# Antibody substitutions against a biotin/lipoyl attachment domain

The target is a biotin/lipoyl attachment domain-containing protein from Bacillota.

Target sequence: MAGDAVTAPMPGNILKVNVTAGQAVKEGDVLVVLEAMKMENEILAPKACTVKQVLVSKGSTVDTGATLVVLG

Starting antibody Fv, with heavy (H:) and light (L:) chains each numbered sequentially: VH: QVQLQESGPGLVKPSETLSLTCSVSGGSINRGLWTWIRQPPGKGLEWVGYIDKKGTTNYNPSLKSRITISVAPSKNHFSLELTSMTAADTAVYYCARQTSPAIAALTYWGQGTLVTVSS VL: DIVMTQSPVSLPVTPGEPASISCNSSQSLLNDYGYYQLDWYLQKPGQSPKLMIYLLFNRQFGVPDRFSGSGSGTDFTLKISRVEAEDVGVYYCMQTIQSPYTFGPGTRVDIK

All structures and binding changes here come from a computational prediction of each variant's interface, not from measurement.

## H:P101K + H:Y108W

Problem: What happens when CDR-H3 takes H:P101K + H:Y108W?

Solution: The modelled interface improves, and this variant becomes the parent sequence. H:Y108 only grazes target E27, whereas the larger tryptophan hydrogen-bonds to it and lies against target E27, G28 and L44. H:K101 keeps the proline's contact with target M39 but loses N41, and H:V2 replaces H:Q1 at target E27. The broader ring plausibly helps, although the two substitutions arrive together.

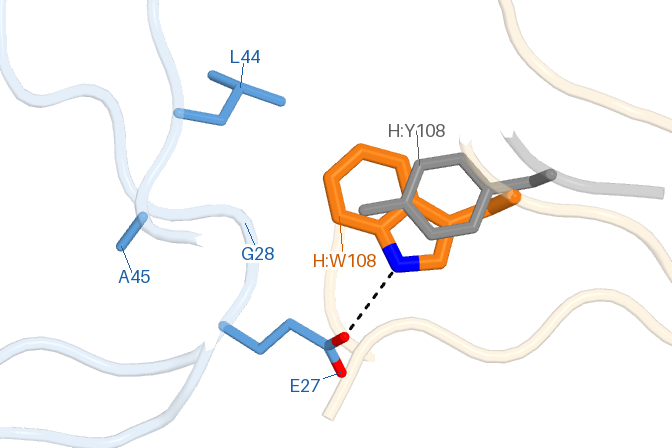
H:Y108W beside target E27, G28 and L44, with the old side chain gray, the new one orange and target residues blue. These views use one predicted model apiece and draw its polar contacts as dashes; a bond that most other predictions lack is treated as absent in the text.

## H:R97E + L:F61Y

Problem: How does H:R97E in CDR-H3 fare with L:F61Y in CDR-L2?

Solution: The predicted effect is strongly negative. In the parent sequence, H:R97 brushes target E42 and L44, while L:F61 rests on target D4, P46 and K47. The variant has no reliably modelled pose. Reversing a charge near target E42 may cause repulsion, but the added hydroxyl could also contribute.

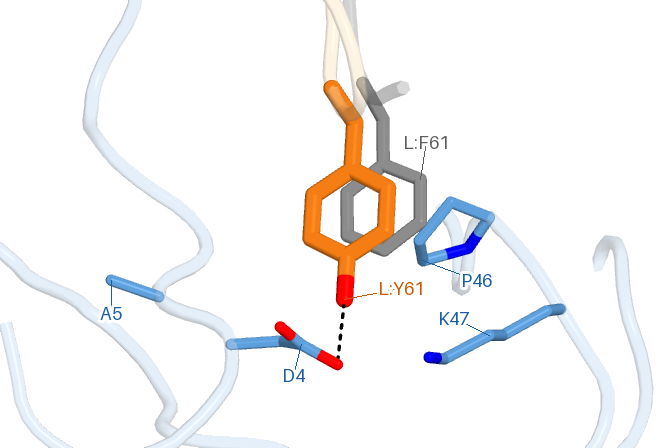
L:F61Y with target D4, P46 and K47.

## H:R31Y + L:F61I

Problem: What follows from H:R31Y in CDR-H1 and L:F61I in CDR-L2?

Solution: The pair is predicted to impair binding severely, and the antibody cannot be placed with confidence. H:R31 touches target V30 and forms a salt bridge with target E42, which neutral tyrosine cannot reproduce. Isoleucine removes the flat ring lying on target D4, P46 and K47. Either loss could matter.

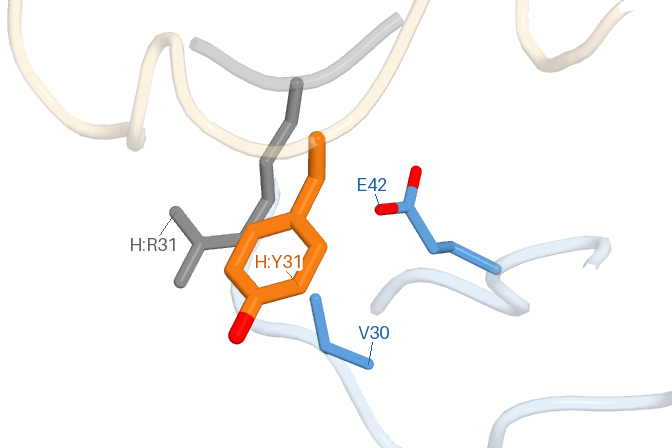
H:R31Y with target V30 and E42.

## L:Y54F

Problem: What does removing a framework hydroxyl through L:Y54F do?

Solution: The predicted effect is roughly neutral, and the parent sequence stays. Both rings sit against target P9, although L:N58 loses its hydrogen bond to that residue's backbone. The hydroxyl appears dispensable here.

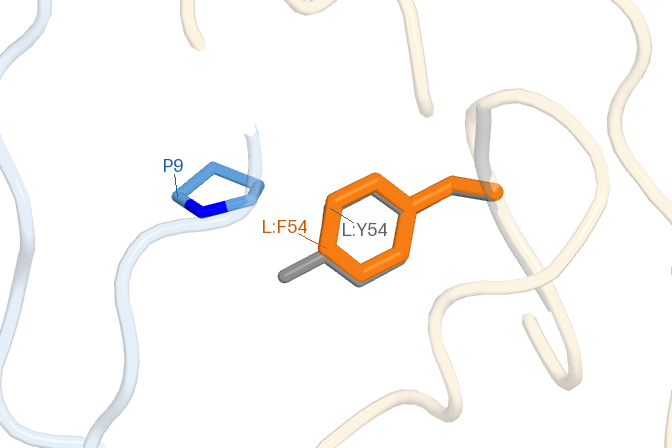
L:Y54F beside target P9.

## L:Y33L + L:F57Y

Problem: How does the interface respond to L:Y33L in CDR-L1 and L:F57Y in CDR-L2?

Solution: The modelled interface deteriorates. L:Y33 spans target M37 and K38, but the smaller leucine reaches only M37. L:F57 touches target T64, whereas its tyrosine replacement finds no stable partner. Both sites lose packing, so neither can take the blame alone.

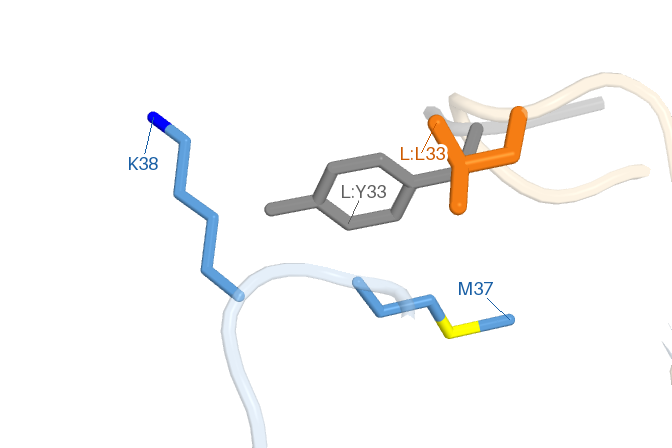
L:Y33L with target M37 and K38.

## H:A102I + H:I103Y + L:N31F

Problem: What comes of enlarging side chains in CDR-H3 and CDR-L1 through H:A102I + H:I103Y + L:N31F?

Solution: This variant is predicted to impair binding. H:I102 adds target A36 and N41 to alanine's contacts with M37 and M39. H:Y103 trades target M10 and N41 for P9, while L:N58 loses both its packing and its hydrogen bond there. L:F31 stays on target M37. The added bulk may disturb the fit around target P9.

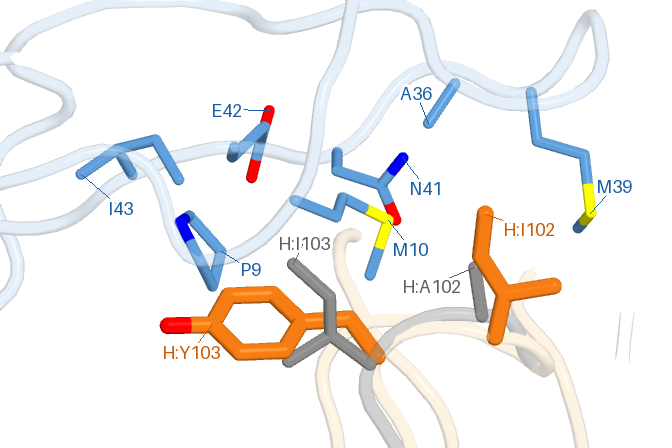
H:A102I + H:I103Y among target P9, M10, A36, M39 and N41.

## L:Y54F + L:L55D

Problem: What happens when L:Y54F is joined by its CDR-L2 neighbour L:L55D?

Solution: The predicted effect is negative, with no dependable pose. The original residues cover target P9 and M10. Since L:Y54F alone changes little, aspartate is the likelier cause: it puts a charge where leucine meets a nonpolar methionine.

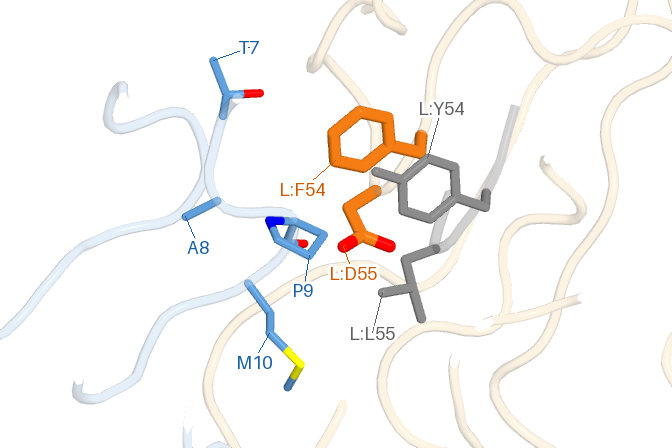
L:Y54F + L:L55D near target P9 and M10.

## H:W108Q

Problem: How does H:W108Q in CDR-H3 compare with the parent sequence?

Solution: The modelled interface deteriorates sharply, and the pose becomes uncertain. Glutamine could in principle hydrogen-bond to target E27, but it lacks the broad face that tryptophan lays across target E27, G28 and L44. This single substitution suggests that the ring's packing matters.

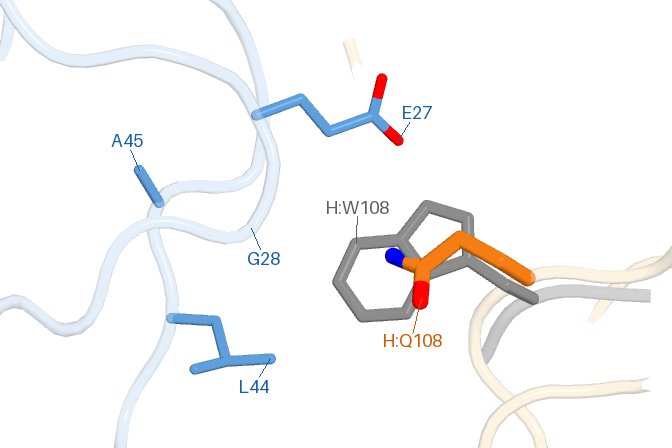
H:W108Q with target E27, G28 and L44.

## H:R97G + L:Y35W

Problem: What is the effect of H:R97G in CDR-H3 with L:Y35W in CDR-L1?

Solution: Together they are predicted to impair binding. L:W35 meets the same target residues as tyrosine: M10, P11 and M37. Glycine gives up arginine's faint contacts with target E42 and L44. Elsewhere, H:V2 leaves target E27 and H:R31 leaves target V30. Glycine may loosen the base of CDR-H3, though the bulkier tryptophan cannot be ruled out.

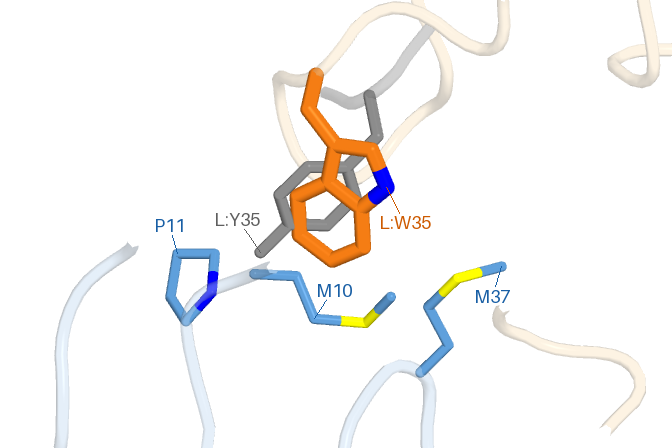
L:Y35W beside target M10, P11 and M37.

## H:I103T

Problem: What does H:I103T do in the middle of CDR-H3?

Solution: Its predicted effect is strongly negative. Isoleucine nestles against target M10 and N41, while the threonine variant yields no trustworthy pose. A smaller, more polar side chain probably fills this site poorly.

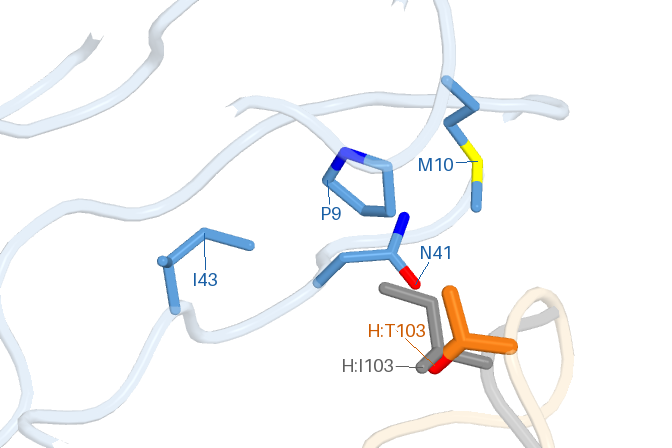
H:I103T among target P9, M10, N41 and I43.

## L:L55I

Problem: What changes when L:L55I moves a side-chain branch in CDR-L2?

Solution: The substitution is predicted to improve binding and enters the parent sequence. Leucine touches target M10, whereas isoleucine lies on target P9; L:Y35 also loses target P11. This exchange does not obviously explain the gain. Taken with the aspartate variant, it suggests a nonpolar site that is sensitive to shape.

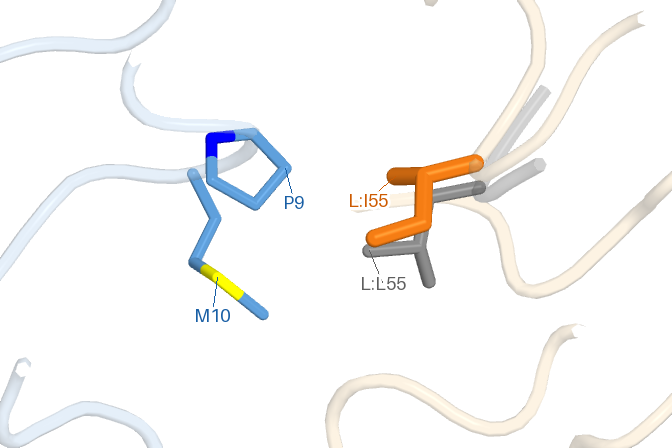
L:L55I with target P9 and M10.

## H:A104P + H:T107Y

Problem: How does CDR-H3 respond to H:A104P + H:T107Y?

Solution: The modelled interface deteriorates greatly. Neither original residue has a lasting target contact, nor does the proline. H:Y107 gains a hydrogen bond to the backbone of target P46, but H:T99, H:A102 and H:W108 lose target N41, M37 and G28, respectively. Proline's restricted backbone may reshape the loop at a cost the new bond cannot repay.

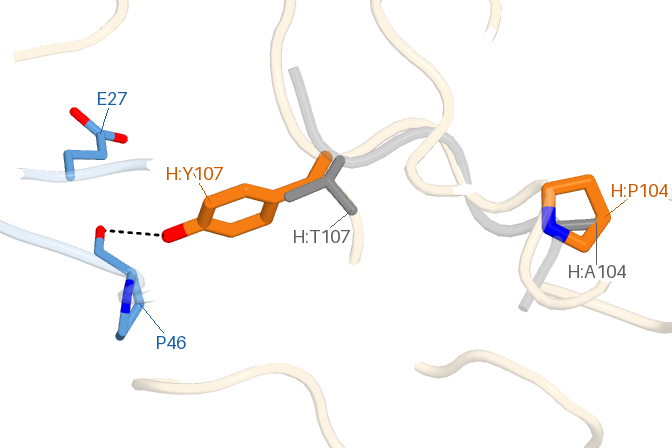
H:A104P + H:T107Y with target E27 and P46.

## H:T99I

Problem: What happens when CDR-H3 receives H:T99I alone?

Solution: The predicted effect is negative. Threonine sits against target N41 and E42, whereas isoleucine only skims target E42 and L44. H:S100 and H:A102 gain contacts with target N41 as H:I103 loses it, and L:N58 loses packing on target P9. In these surroundings, the larger side chain seems to shift the loop.

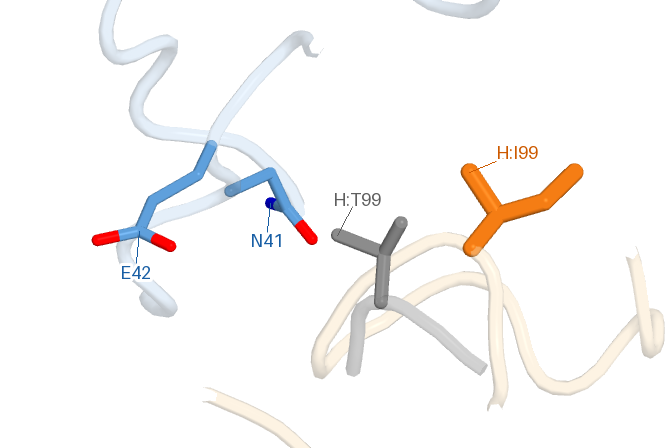
H:T99I beside target N41 and E42.

## H:T99I + H:A104P

Problem: What results from combining H:T99I + H:A104P in CDR-H3?

Solution: The combination is predicted to impair binding greatly. H:I99 retains only a glancing contact with target E42, and H:P104 has no steady partner. H:I103 again loses target N41, and H:A102 loses target M37, as in the other H:A104P variant. The drop exceeds that of H:T99I alone, which points to an added cost from proline.

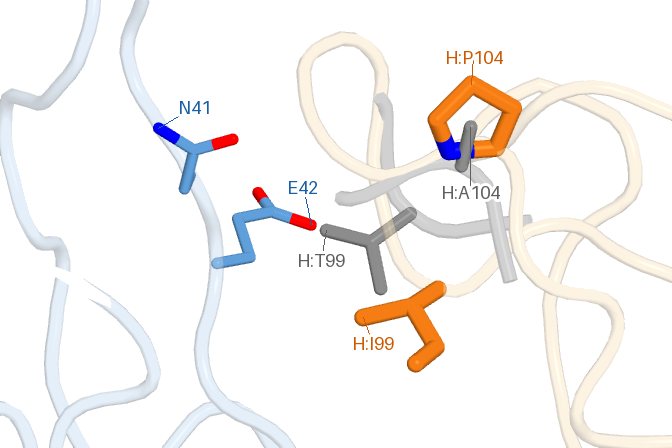
H:T99I + H:A104P with target N41 and E42.

## H:T99I + L:D32S

Problem: How does H:T99I fare alongside L:D32S in CDR-L1?

Solution: The modelled interface deteriorates markedly. H:I99 holds neither of threonine's partners, target N41 and E42. H:I103 loses target N41 and H:W108 loses target G28, although L:Y33 gains a hydrogen bond to the backbone of target M37. Neither L:D32 nor L:S32 steadily touches the target, so any added cost from serine is probably indirect.

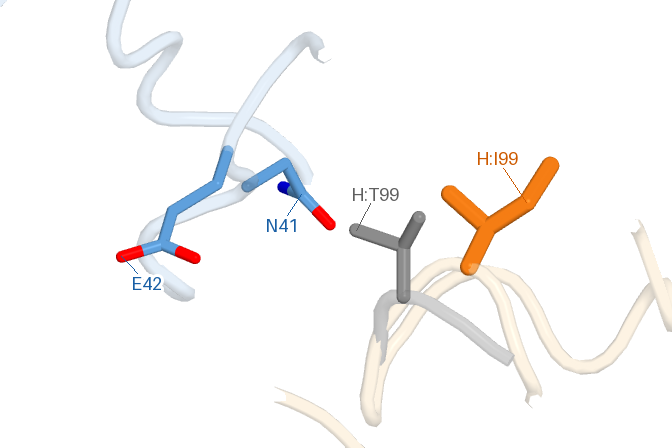
H:T99I near target N41 and E42.

## H:K53Q + L:Y35I

Problem: What do H:K53Q in CDR-H2 and L:Y35I in CDR-L1 do together?

Solution: The predicted effect is positive, and both join the parent sequence. Neither H:K53 nor H:Q53 has a stable target contact. L:Y35 rests on target M10 and M37, which isoleucine only brushes. H:S100 and H:A102 gain contacts with target N41 as H:T99 and H:I103 lose theirs, and L:Y33 reaches target K38. These mixed changes leave the improvement unexplained.

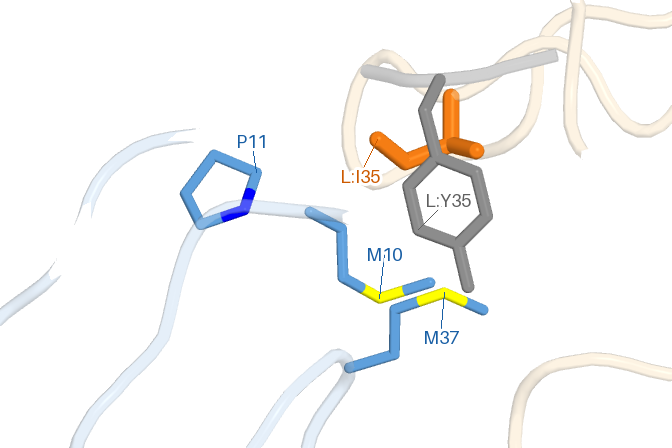
L:Y35I with target M10, P11 and M37.

## H:Q98S + H:T99I + H:T107Y

Problem: What follows when CDR-H3 takes H:Q98S + H:T99I + H:T107Y?

Solution: The modelled interface improves, and all three are carried forward. Where H:T99 grazes target E42, isoleucine now settles against both N41 and E42. H:Y107 reaches target L44 from a previously idle position. H:I103 regains target N41 but loses M10, and H:W108 regains target G28.

Neither H:Q98 nor H:S98 steadily meets the target. The smaller serine may let the loop accommodate two substitutions seen earlier in poorer variants, but the parent sequence has also changed, so the cause is not isolated.

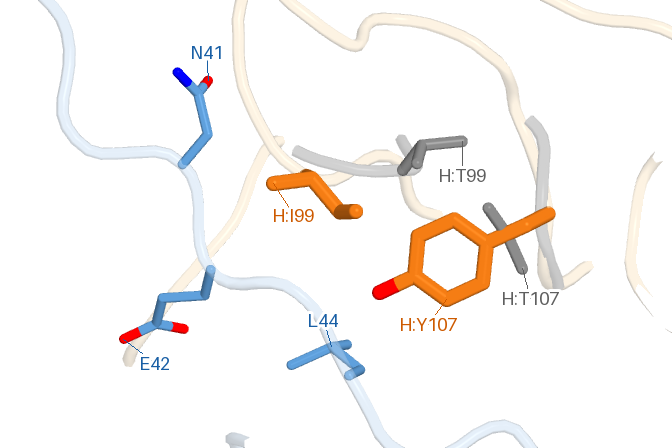
H:T99I + H:T107Y beside target N41, E42 and L44.

## L:Y33L + L:Y54L + L:F61N

Problem: What is the effect of L:Y33L + L:Y54L + L:F61N, spanning CDR-L1, the framework and CDR-L2?

Solution: The variant is predicted to impair binding severely, and no reliable pose emerges. It removes the rings of L:Y33 from target M37 and K38, L:Y54 from target P9, and L:F61 from target D4, P46 and K47. Smaller side chains probably cover these surfaces less well, though their separate costs are unknown.

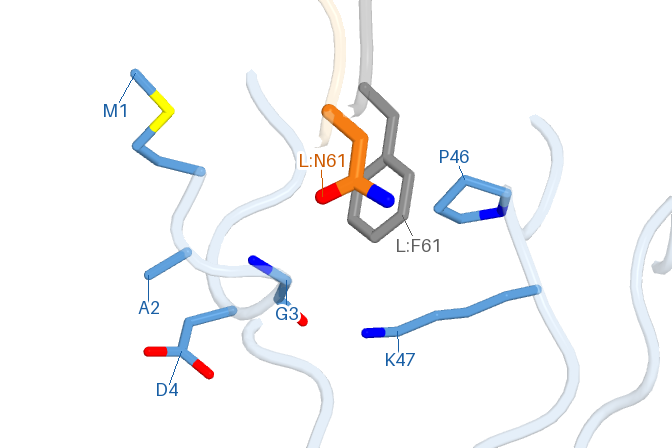
L:F61N with target D4, P46 and K47.

## The final design

The best design carries H:K53Q + H:Q98S + H:T99I + H:P101K + H:T107Y + H:Y108W + L:Y35I + L:L55I. Its interface is confidently modelled and is predicted to be far better than the starting one.

Final sequence: VH: QVQLQESGPGLVKPSETLSLTCSVSGGSINRGLWTWIRQPPGKGLEWVGYIDQKGTTNYNPSLKSRITISVAPSKNHFSLELTSMTAADTAVYYCARSISKAIAALYWWGQGTLVTVSS VL: DIVMTQSPVSLPVTPGEPASISCNSSQSLLNDYGIYQLDWYLQKPGQSPKLMIYILFNRQFGVPDRFSGSGSGTDFTLKISRVEAEDVGVYYCMQTIQSPYTFGPGTRVDIK

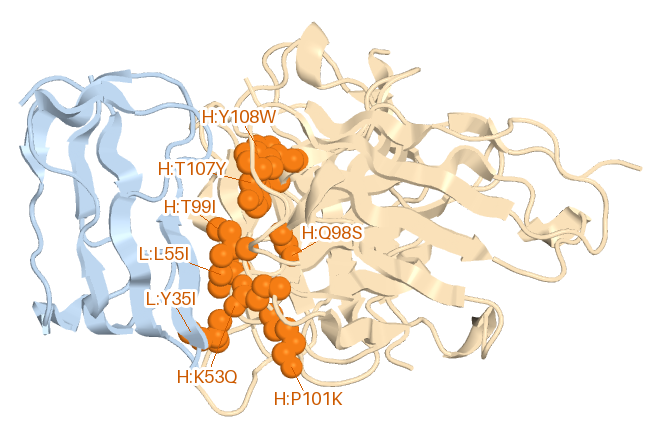
The final complex, with the target pale blue, the binder pale orange and side chains that differ from the start as orange spheres.

## What this target wants from a binder

The predictions favor a CDR-H3 that offers well-fitted nonpolar surface. Single substitutions give the clearest support to tryptophan at H:108, against target E27 and G28, and isoleucine at H:103, against target P9 and N41. In the final model, small H:A102 sits among target M10, M37 and M39, while H:I99 and H:Y107 cover target N41, E42 and L44, a pairing favored only in the variant with H:S98. Polar contacts include the H:S100 hydrogen bond to target N41 and the H:R31 salt bridge to target E42.

On the light chain, the predictions favor isoleucine at L:55 and accept either tyrosine or phenylalanine at L:54, both beside target P9. They also favor keeping the rings of L:Y33, L:F57 and L:F61, although that evidence comes from combined substitutions.

They disfavor small polar replacements at H:103 and H:108 and, less directly, proline at H:104, aspartate at L:55, and loss of the arginines at H:31 and H:97. A new contact alone does not ensure a predicted gain, so each substitution is best judged together with its neighbours.